Student: The target is an IS110-like transposase N-terminal domain from Bacillota, and the binder is a nanobody. What chemical problem does the site pose?

Target sequence: MENIIYIGIDVHKESFSLCALHGTTGEIVGEARCASNVSLVKKFVEKLKTKYGEDIKIKAGYEAGCLGYSLHNLLEQNGIDCDILAPTTMYSSSKNKMVKNDRFDAKMIALNLANGTYKEVYVPEDINASLNMYSHT

Starting nanobody: QVQLVESGGGLVQPGGSLRLSCAASGFTFSLYGINWYRQVPGQGLEWVTSIGRLGFIKYADSVKGRFTVSRDNPKSTVSLQMNSLKPEDTGVYYCMAQDFSNSREQHWGQGTQVTVSS

Folding the sequences together gives this model.
């Protein structure tokens, strides 16, 4: 628990912005911008583990968008535990065209992960997703 | 057994106030972020406000300045003070505790009805 680092991933067209927060203090312990390649996220994680110990737990996340689950699945396949965060700005009403969407940057994503102030988008498994993954139904 | 129980809902006139409470049991409350959502008839679930385990607080634009969230870790409660209520605030209000160690297990309360009507 004290040994968790939270990594916010801000996904752009051809790049990732990364921000890592220490789970106990909430302080920034790493920032990077890299090409949109999971192997480069792994390098970022490995640098953190070199600095803070190989037994430190990593929790990554990014805000839901048009990419679906592909980044989540790739990160998990590469041993990086990852959550997809539901957008917190406003997509709630049939009259939602009055409000512009703002995406969170990497720091804000990391803050929400570390603080537990987000709603996770459930990533489907074959037997669960087709029936009940979304809130209904 | 993790449990969240919302209370304090009711019928109120426009411009009135209500104070909702979310009481938690069965887990170490101070380690969780607490999130308020509302279900508005004919619409999806809408995020309202959040108060983090490390002190991060945020509000939806539609409630900023009117709603205030606070937590009392010794009593394992979160309060939502709702002022200047409008008919569009009508809905079922839920609190949700986000497990920071296992993010796939979100704990939801049963909800409390808020109705803002003449």
């Amino acid at each position: 628990m004290e040994n968790i680092i939270y990594i916010g991933i801000d996904v752009h067209k051809e790049s990732f912005s990364l921000c890592a927060l220490h789970g106990t203090t909430g302080e920034i312990v790493g920032e990077a911008r890299c090409a949109s390649n999971v192997s480069l996220v792994k390098k970022f994680v490995e640098k953190l583990k070199t600095k803070y110990g190989e037994d430190i737990k990593i929790k990554a996340g990014y805000e839901a968008g048009c990419l679906g689950y592909s980044l989540h699945n790739l990160l998990e396949q590469n041993g990086i535990d990852c959550d997809i965060l539901a957008p917190t700005t406003m997509y709630s009403s049939s009259k939602n065209k009055m409000v512009k969407n703002d995406r969170f940057d990497a720091k804000m994503i990391a803050l929400n992960l570390a603080n537990g102030t987000y709603k996770e988008v459930y990533v489907p498994e074959d037997i669960n997703a087709s029936l009940n993954m979304y809130s209904h139904t | 057994q993790v449990q969240l129980v919302e209370s304090g809902g009711g019928l109120v006139q426009p411009g009135g106030s209500l104070r909702l409470s979310c009481a938690a049991s069965g887990f170490t409350f101070s380690l969780y972020g607490i999130n308020w959502y509302r279900q508005v008839p004919g619409q999806g679930l809408e995020w309202v406000t959040s108060i983090g385990r490390l002190g991060f607080i945020k509000y939806a634009d539609s409630v900023k300045g009117r709603f205030t969230v606070s937590r009392d870790n010794p009593k394992s409660t979160v309060s939502l003070q709702m002022n200047s209520l409008k008919p569009e605030d009508t809905g079922v209000y839920y609190c949700m505790a986000q497990d920071f160690s296992n993010s796939r297990e979100q704990h939801w309360g049963q909800g409390t009805q808020v109705t803002v009507s003449s």

Tutor: A binder must satisfy exposed backbone around the target's A114 to Y118, cover its nonpolar M1, I4, M108 and L111, and accommodate the mixed charges of its K59, D83, K119 and E120. All structures and binding outcomes here are computed, not measured. Numbering runs sequentially along each chain, without an antibody scheme.

Student: With G33F and S101G, how does the binder compare with the start?

Tutor: It is predicted to bind far worse, with no reliable pose. The binder's G33 grazes the target's N115 and G116, while S101 has no steady partner. A ring may not fit so near the target's backbone, though the paired substitutions leave the cause open.

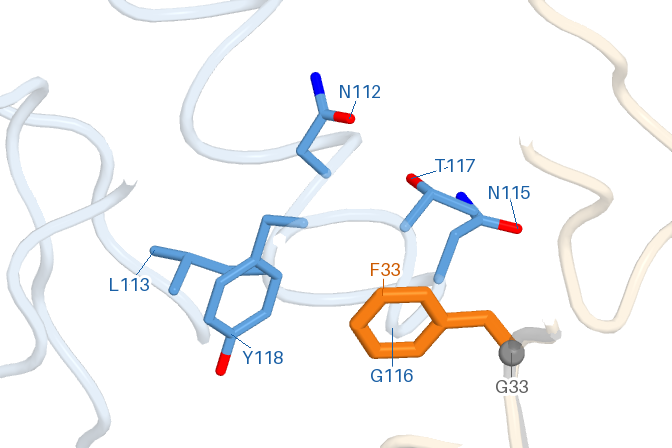
G33F overlaid on the earlier pose near N115 and G116, with the old side chain gray, the new one orange and target residues blue. Dashes in these pictures mark polar contacts in a single prediction; some don't hold up in repeat predictions, and the text doesn't count them.

Student: Is N35V with S101I an upgrade or a downgrade?

Tutor: A large predicted downgrade, without a dependable pose. The binder's N35, in CDR1, hydrogen-bonds to the target's G116 backbone and rests against T117. Valine's side chain cannot make that bond, but S101I may also contribute.

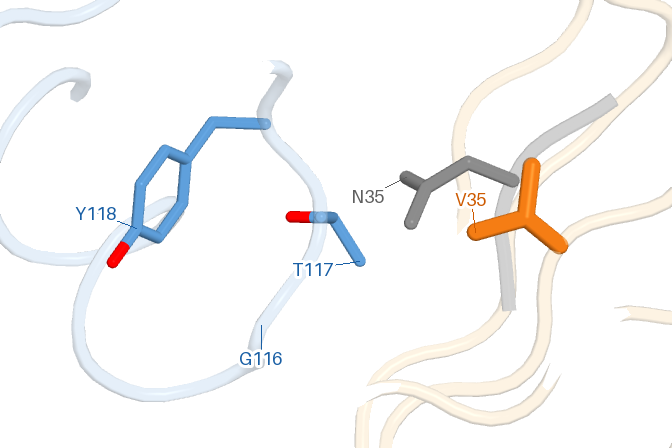
N35V beside the target's G116, T117 and Y118.

Student: Would N35Q with G52S make a stronger or weaker binder?

Tutor: Much weaker in the model, which cannot place it confidently. Glutamine keeps the amide but may overreach the target's G116. Serine adds bulk in CDR2, where G52 just brushes the target's N115 and T117. Either could be responsible.

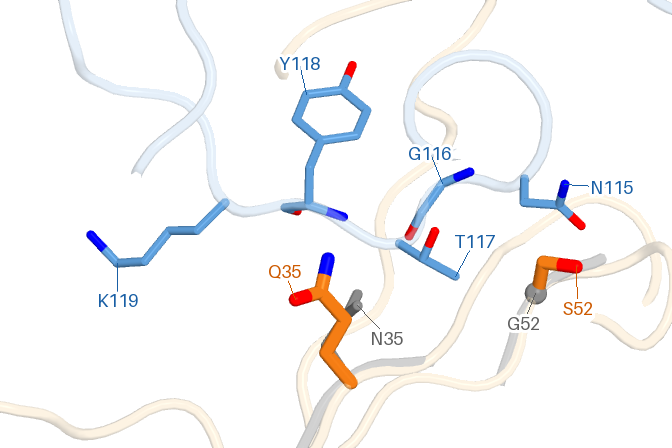
N35Q and G52S overlaid on the earlier pose, along the target's N115 to K119.

Student: How would you classify the effect of G52H with M96Y?

Tutor: Predicted binding is greatly decreased, and no clear pose emerges. Rings replace both that glycine and the flexible M96, which lies against the target's K119. Crowding is plausible at either place.

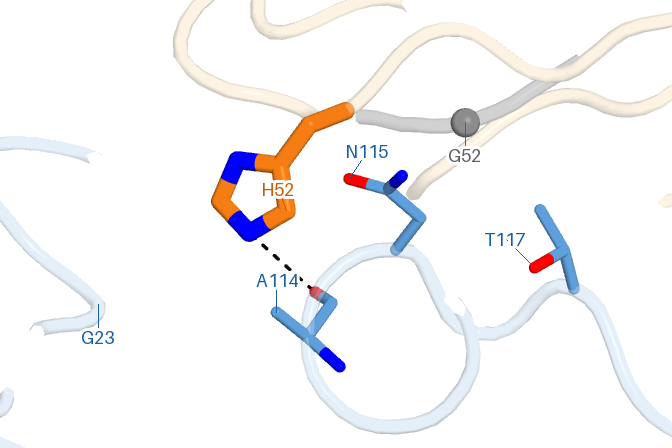
G52H near the target's A114, N115 and T117.

Student: How does L54F alone compare?

Tutor: It is expected to bind far worse, with no trustworthy placement. The binder's L54 touches the target's A114 and N115, and its backbone hydrogen-bonds to N115. Phenylalanine is also nonpolar, so I infer that its size or shape is unsuitable.

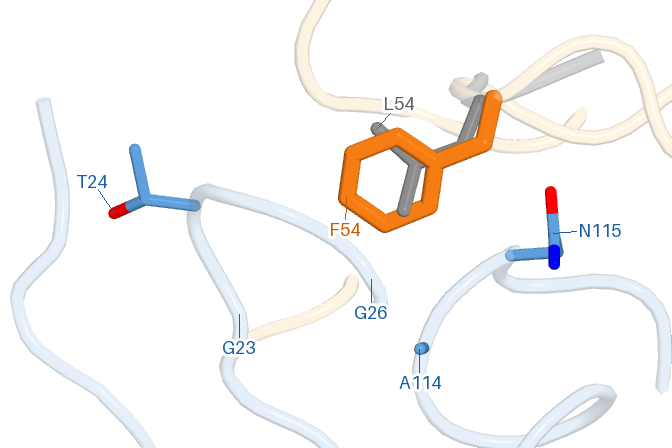
L54F near the target's G23, A114 and N115.

Student: Is G52V with Q98S an upgrade or a downgrade?

Tutor: A steep computed downgrade, with the pose unresolved. The binder's Q98, in CDR3, lies against the target's G116 and Y118, which serine may be too short to reach. Every variant enlarging G52 fares badly, suggesting little room, although each carries another substitution.

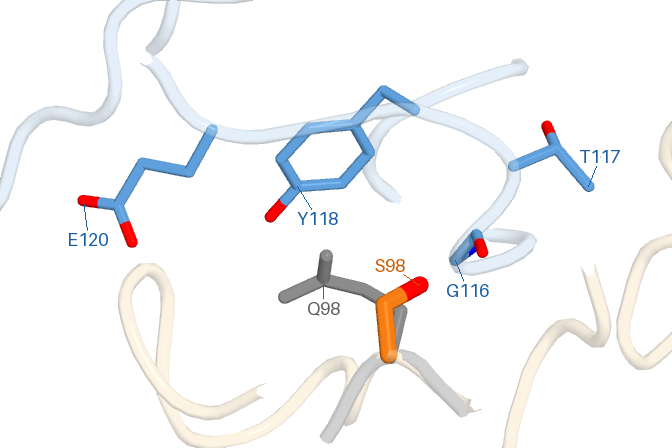
Q98S overlaid on the earlier pose near the target's G116, Y118 and E120.

Student: Stronger or weaker with Y32R and R104Y?

Tutor: Far weaker by prediction, and without a credible pose. The binder's Y32 only skims the target's N115, but R104 forms salt bridges with the target's E76 and E120. Losing that charge could matter, though Y32R is not excluded.

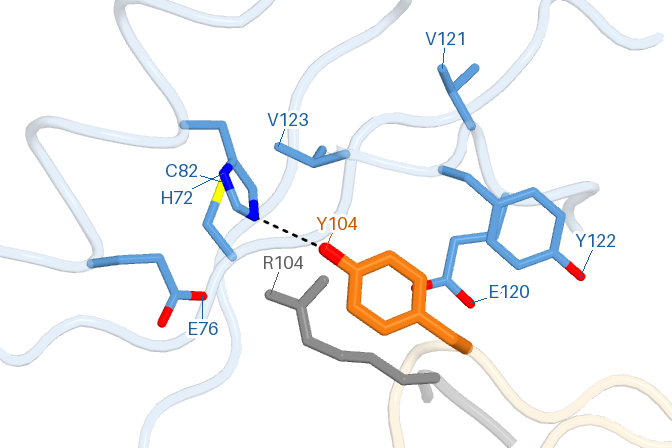
R104Y near the target's E76 and E120.

Student: What is the effect of F56N with S103T?

Tutor: Modelled binding is sharply decreased, leaving no settled pose. The binder's F56 covers the target's M108, L111, N115 and T117, and small, polar asparagine is a poor replacement for that ring. Threonine's added methyl might also disturb the hydrogen bonds from S103 to the target's K59 and D83.

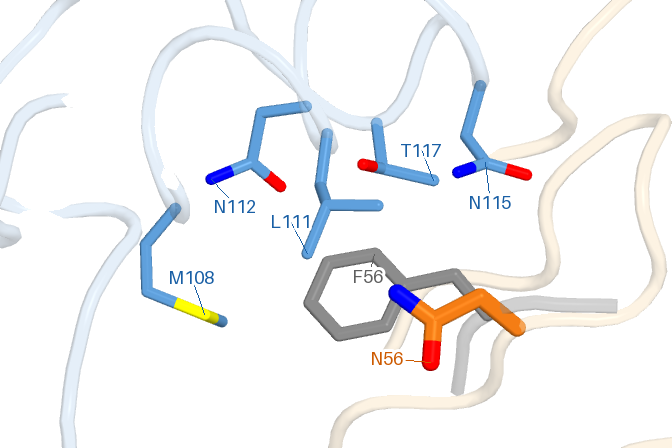
F56N facing the target's M108, L111, N115 and T117.

Student: How does Q98R with R104K compare with the start?

Tutor: It is predicted to bind better and becomes the working design. R98 keeps glutamine's contacts with the target's G116 and Y118, adding salt bridges to D83 and E120 and hydrogen bonds to Y118. K104 pairs with the target's E76, D81 and D83 and bonds to the C82 backbone, though it sits near the like-charged K59. The binder's Q106 also gains a bond to the target's E120 backbone. Better pairing with the acidic patch probably helps, but the credit cannot be divided.

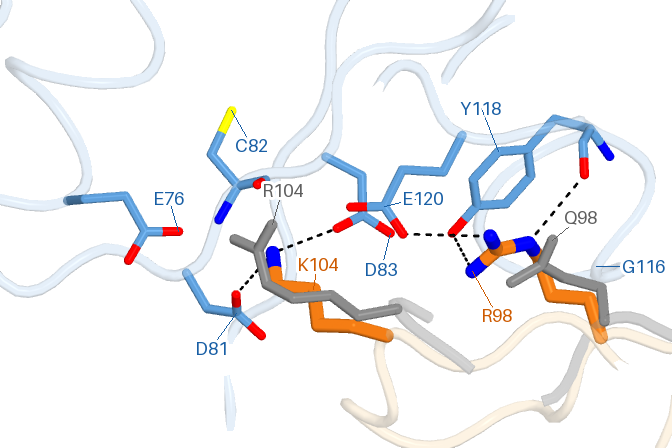
Q98R and R104K among the target's E76, D81, D83, Y118 and E120.

Student: Is adding F100Y an upgrade or a downgrade?

Tutor: A predicted upgrade, and it is carried forward. The ring still lies against the target's M1 and I4, and the backbone bond to Y6 persists. Tyrosine adds a hydrogen bond to the target's E2 backbone, while the binder's S101 backbone gains one to K59. The hydroxyl appears to supply a polar anchor without sacrificing packing.

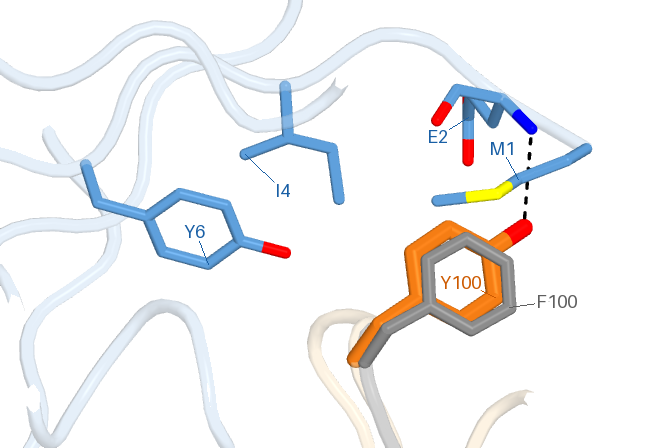
F100Y beside the target's M1, E2, I4 and Y6.

Student: Would N35M with G55L be stronger or weaker?

Tutor: Weaker in the model, so the working design stays. M35 touches the target's T117 and Y118 but loses the G116 bond. L55 keeps glycine's backbone bond to the target's N115. The binder's F56 gains contact with L111, yet both it and K58 lose their hold on the target's T117. Extra nonpolar bulk seems not to repay these losses, whichever substitution causes them.

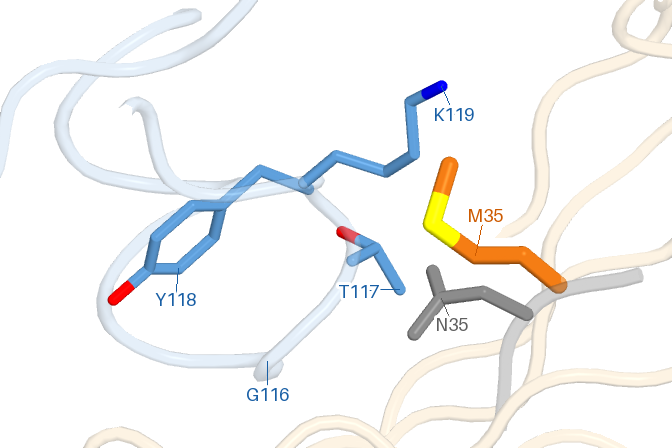
N35M beside the target's G116, T117 and Y118.

Student: How do you classify S50T with R53Q?

Tutor: A large decrease in predicted binding, with no convincing pose. The binder's R53 hydrogen-bonds to the target's Y6 and the backbones of G23, A114 and N115, a network that shorter glutamine may not span. Threonine could also crowd the target's T117, which S50 already touches.

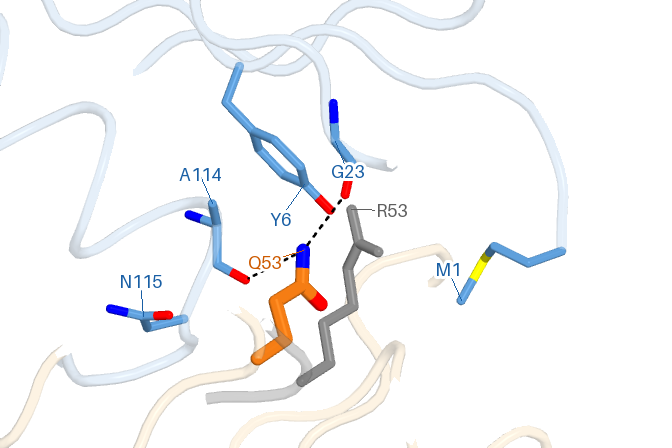
R53Q near the target's Y6, G23, A114 and N115.

Student: How does L54V with Y100H compare with the working design?

Tutor: It is expected to bind far worse, and its placement is uncertain. Valine shortens the side chain against the target's N115. Histidine offers M1 and I4 a smaller, more polar ring that may miss the E2 backbone. Their effects cannot be separated.

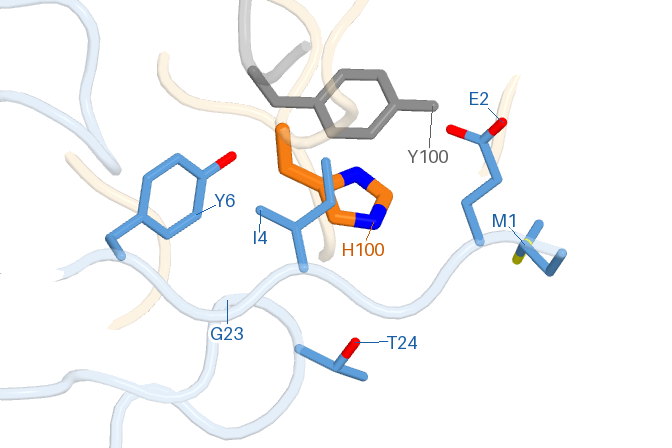
Y100H near the target's M1, E2, I4 and Y6.

Student: Is K58R with E105Y an upgrade or a downgrade?

Tutor: A computed upgrade, and both join the working design. R58 keeps lysine's hydrogen bonds to the target's N112 and T117 backbone, while position 105 has no steady contact before or after. The binder's G33 gains a backbone bond to N115 and F56 gains contact with L111, but packing against T117 diminishes and K104 loses salt bridges to D83 and E120. These mixed changes do not clearly explain the gain.

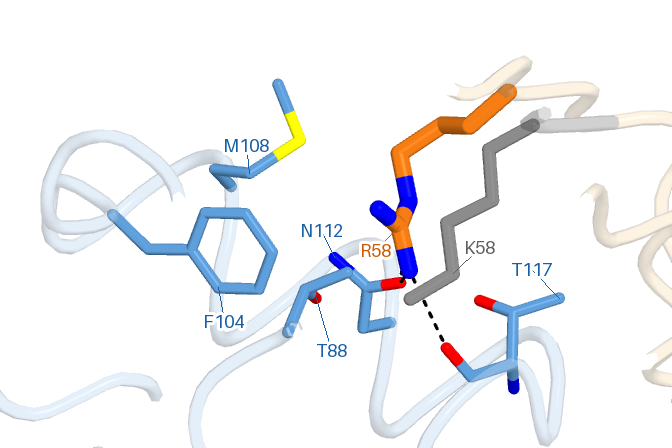
K58R near the target's N112 and T117.

Student: Stronger or weaker with Q106F?

Tutor: Neither; predicted binding is comparable, so Q106 stays. It touches the target's K119 and E120 and bonds to the E120 backbone, whereas phenylalanine finds no steady partner. The binder's R98 also loses its salt bridge to D83. These contacts may be dispensable here.

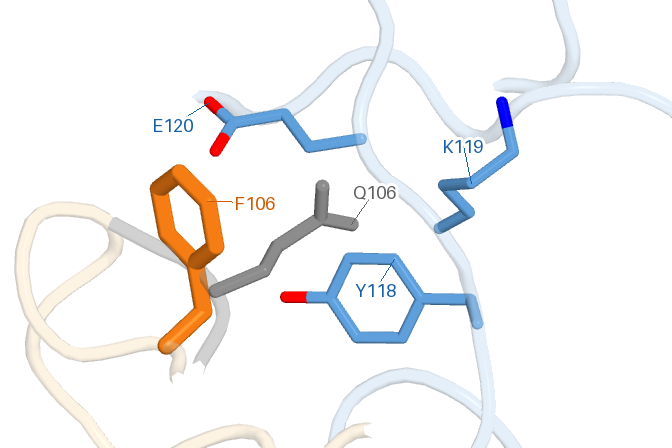
Q106F near the target's Y118, K119 and E120.

Student: Which design is best overall?

Tutor: The one carrying K58R, Q98R, F100Y, R104K and E105Y. It is predicted to bind far better than the start, with a confidently modelled interface.

Final nanobody: QVQLVESGGGLVQPGGSLRLSCAASGFTFSLYGINWYRQVPGQGLEWVTSIGRLGFIRYADSVKGRFTVSRDNPKSTVSLQMNSLKPEDTGVYYCMARDYSNSKYQHWGQGTQVTVSS

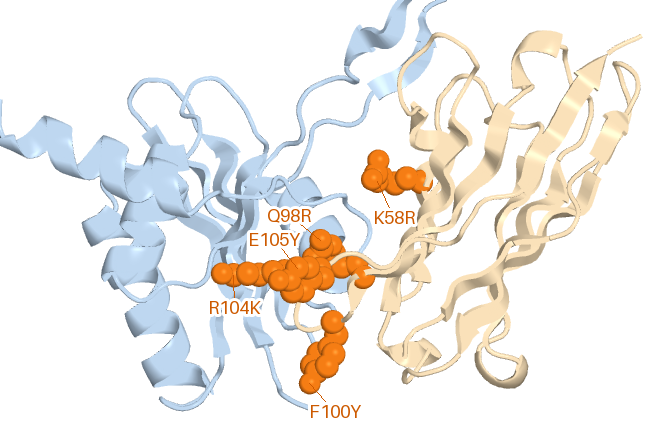
The final complex, with the target pale blue, the binder pale orange and side chains that differ from the start as orange spheres.

Student: What does this target want from a binder?

Tutor: The predictions favor a close fit along the target's A114 to Y118, with the binder's N35 and R53 bonding to exposed backbone, leucine at 54 against N115, and F56 covering M108 and L111. They favor arginine at 58 for the target's N112 and T117, arginine at 98 for D83 and E120, and tyrosine at 100 to cover M1 and I4 while bonding to E2. Positive charge at 104 may help, although K104 has no steady contact in the final model.

They disfavor enlarging the binder's G33 or G52, replacing N35, shrinking R53 or F56, and putting phenylalanine at 54. Only that last warning rests on a lone substitution, so the others are tentative, as are the individual merits of R58 and R98.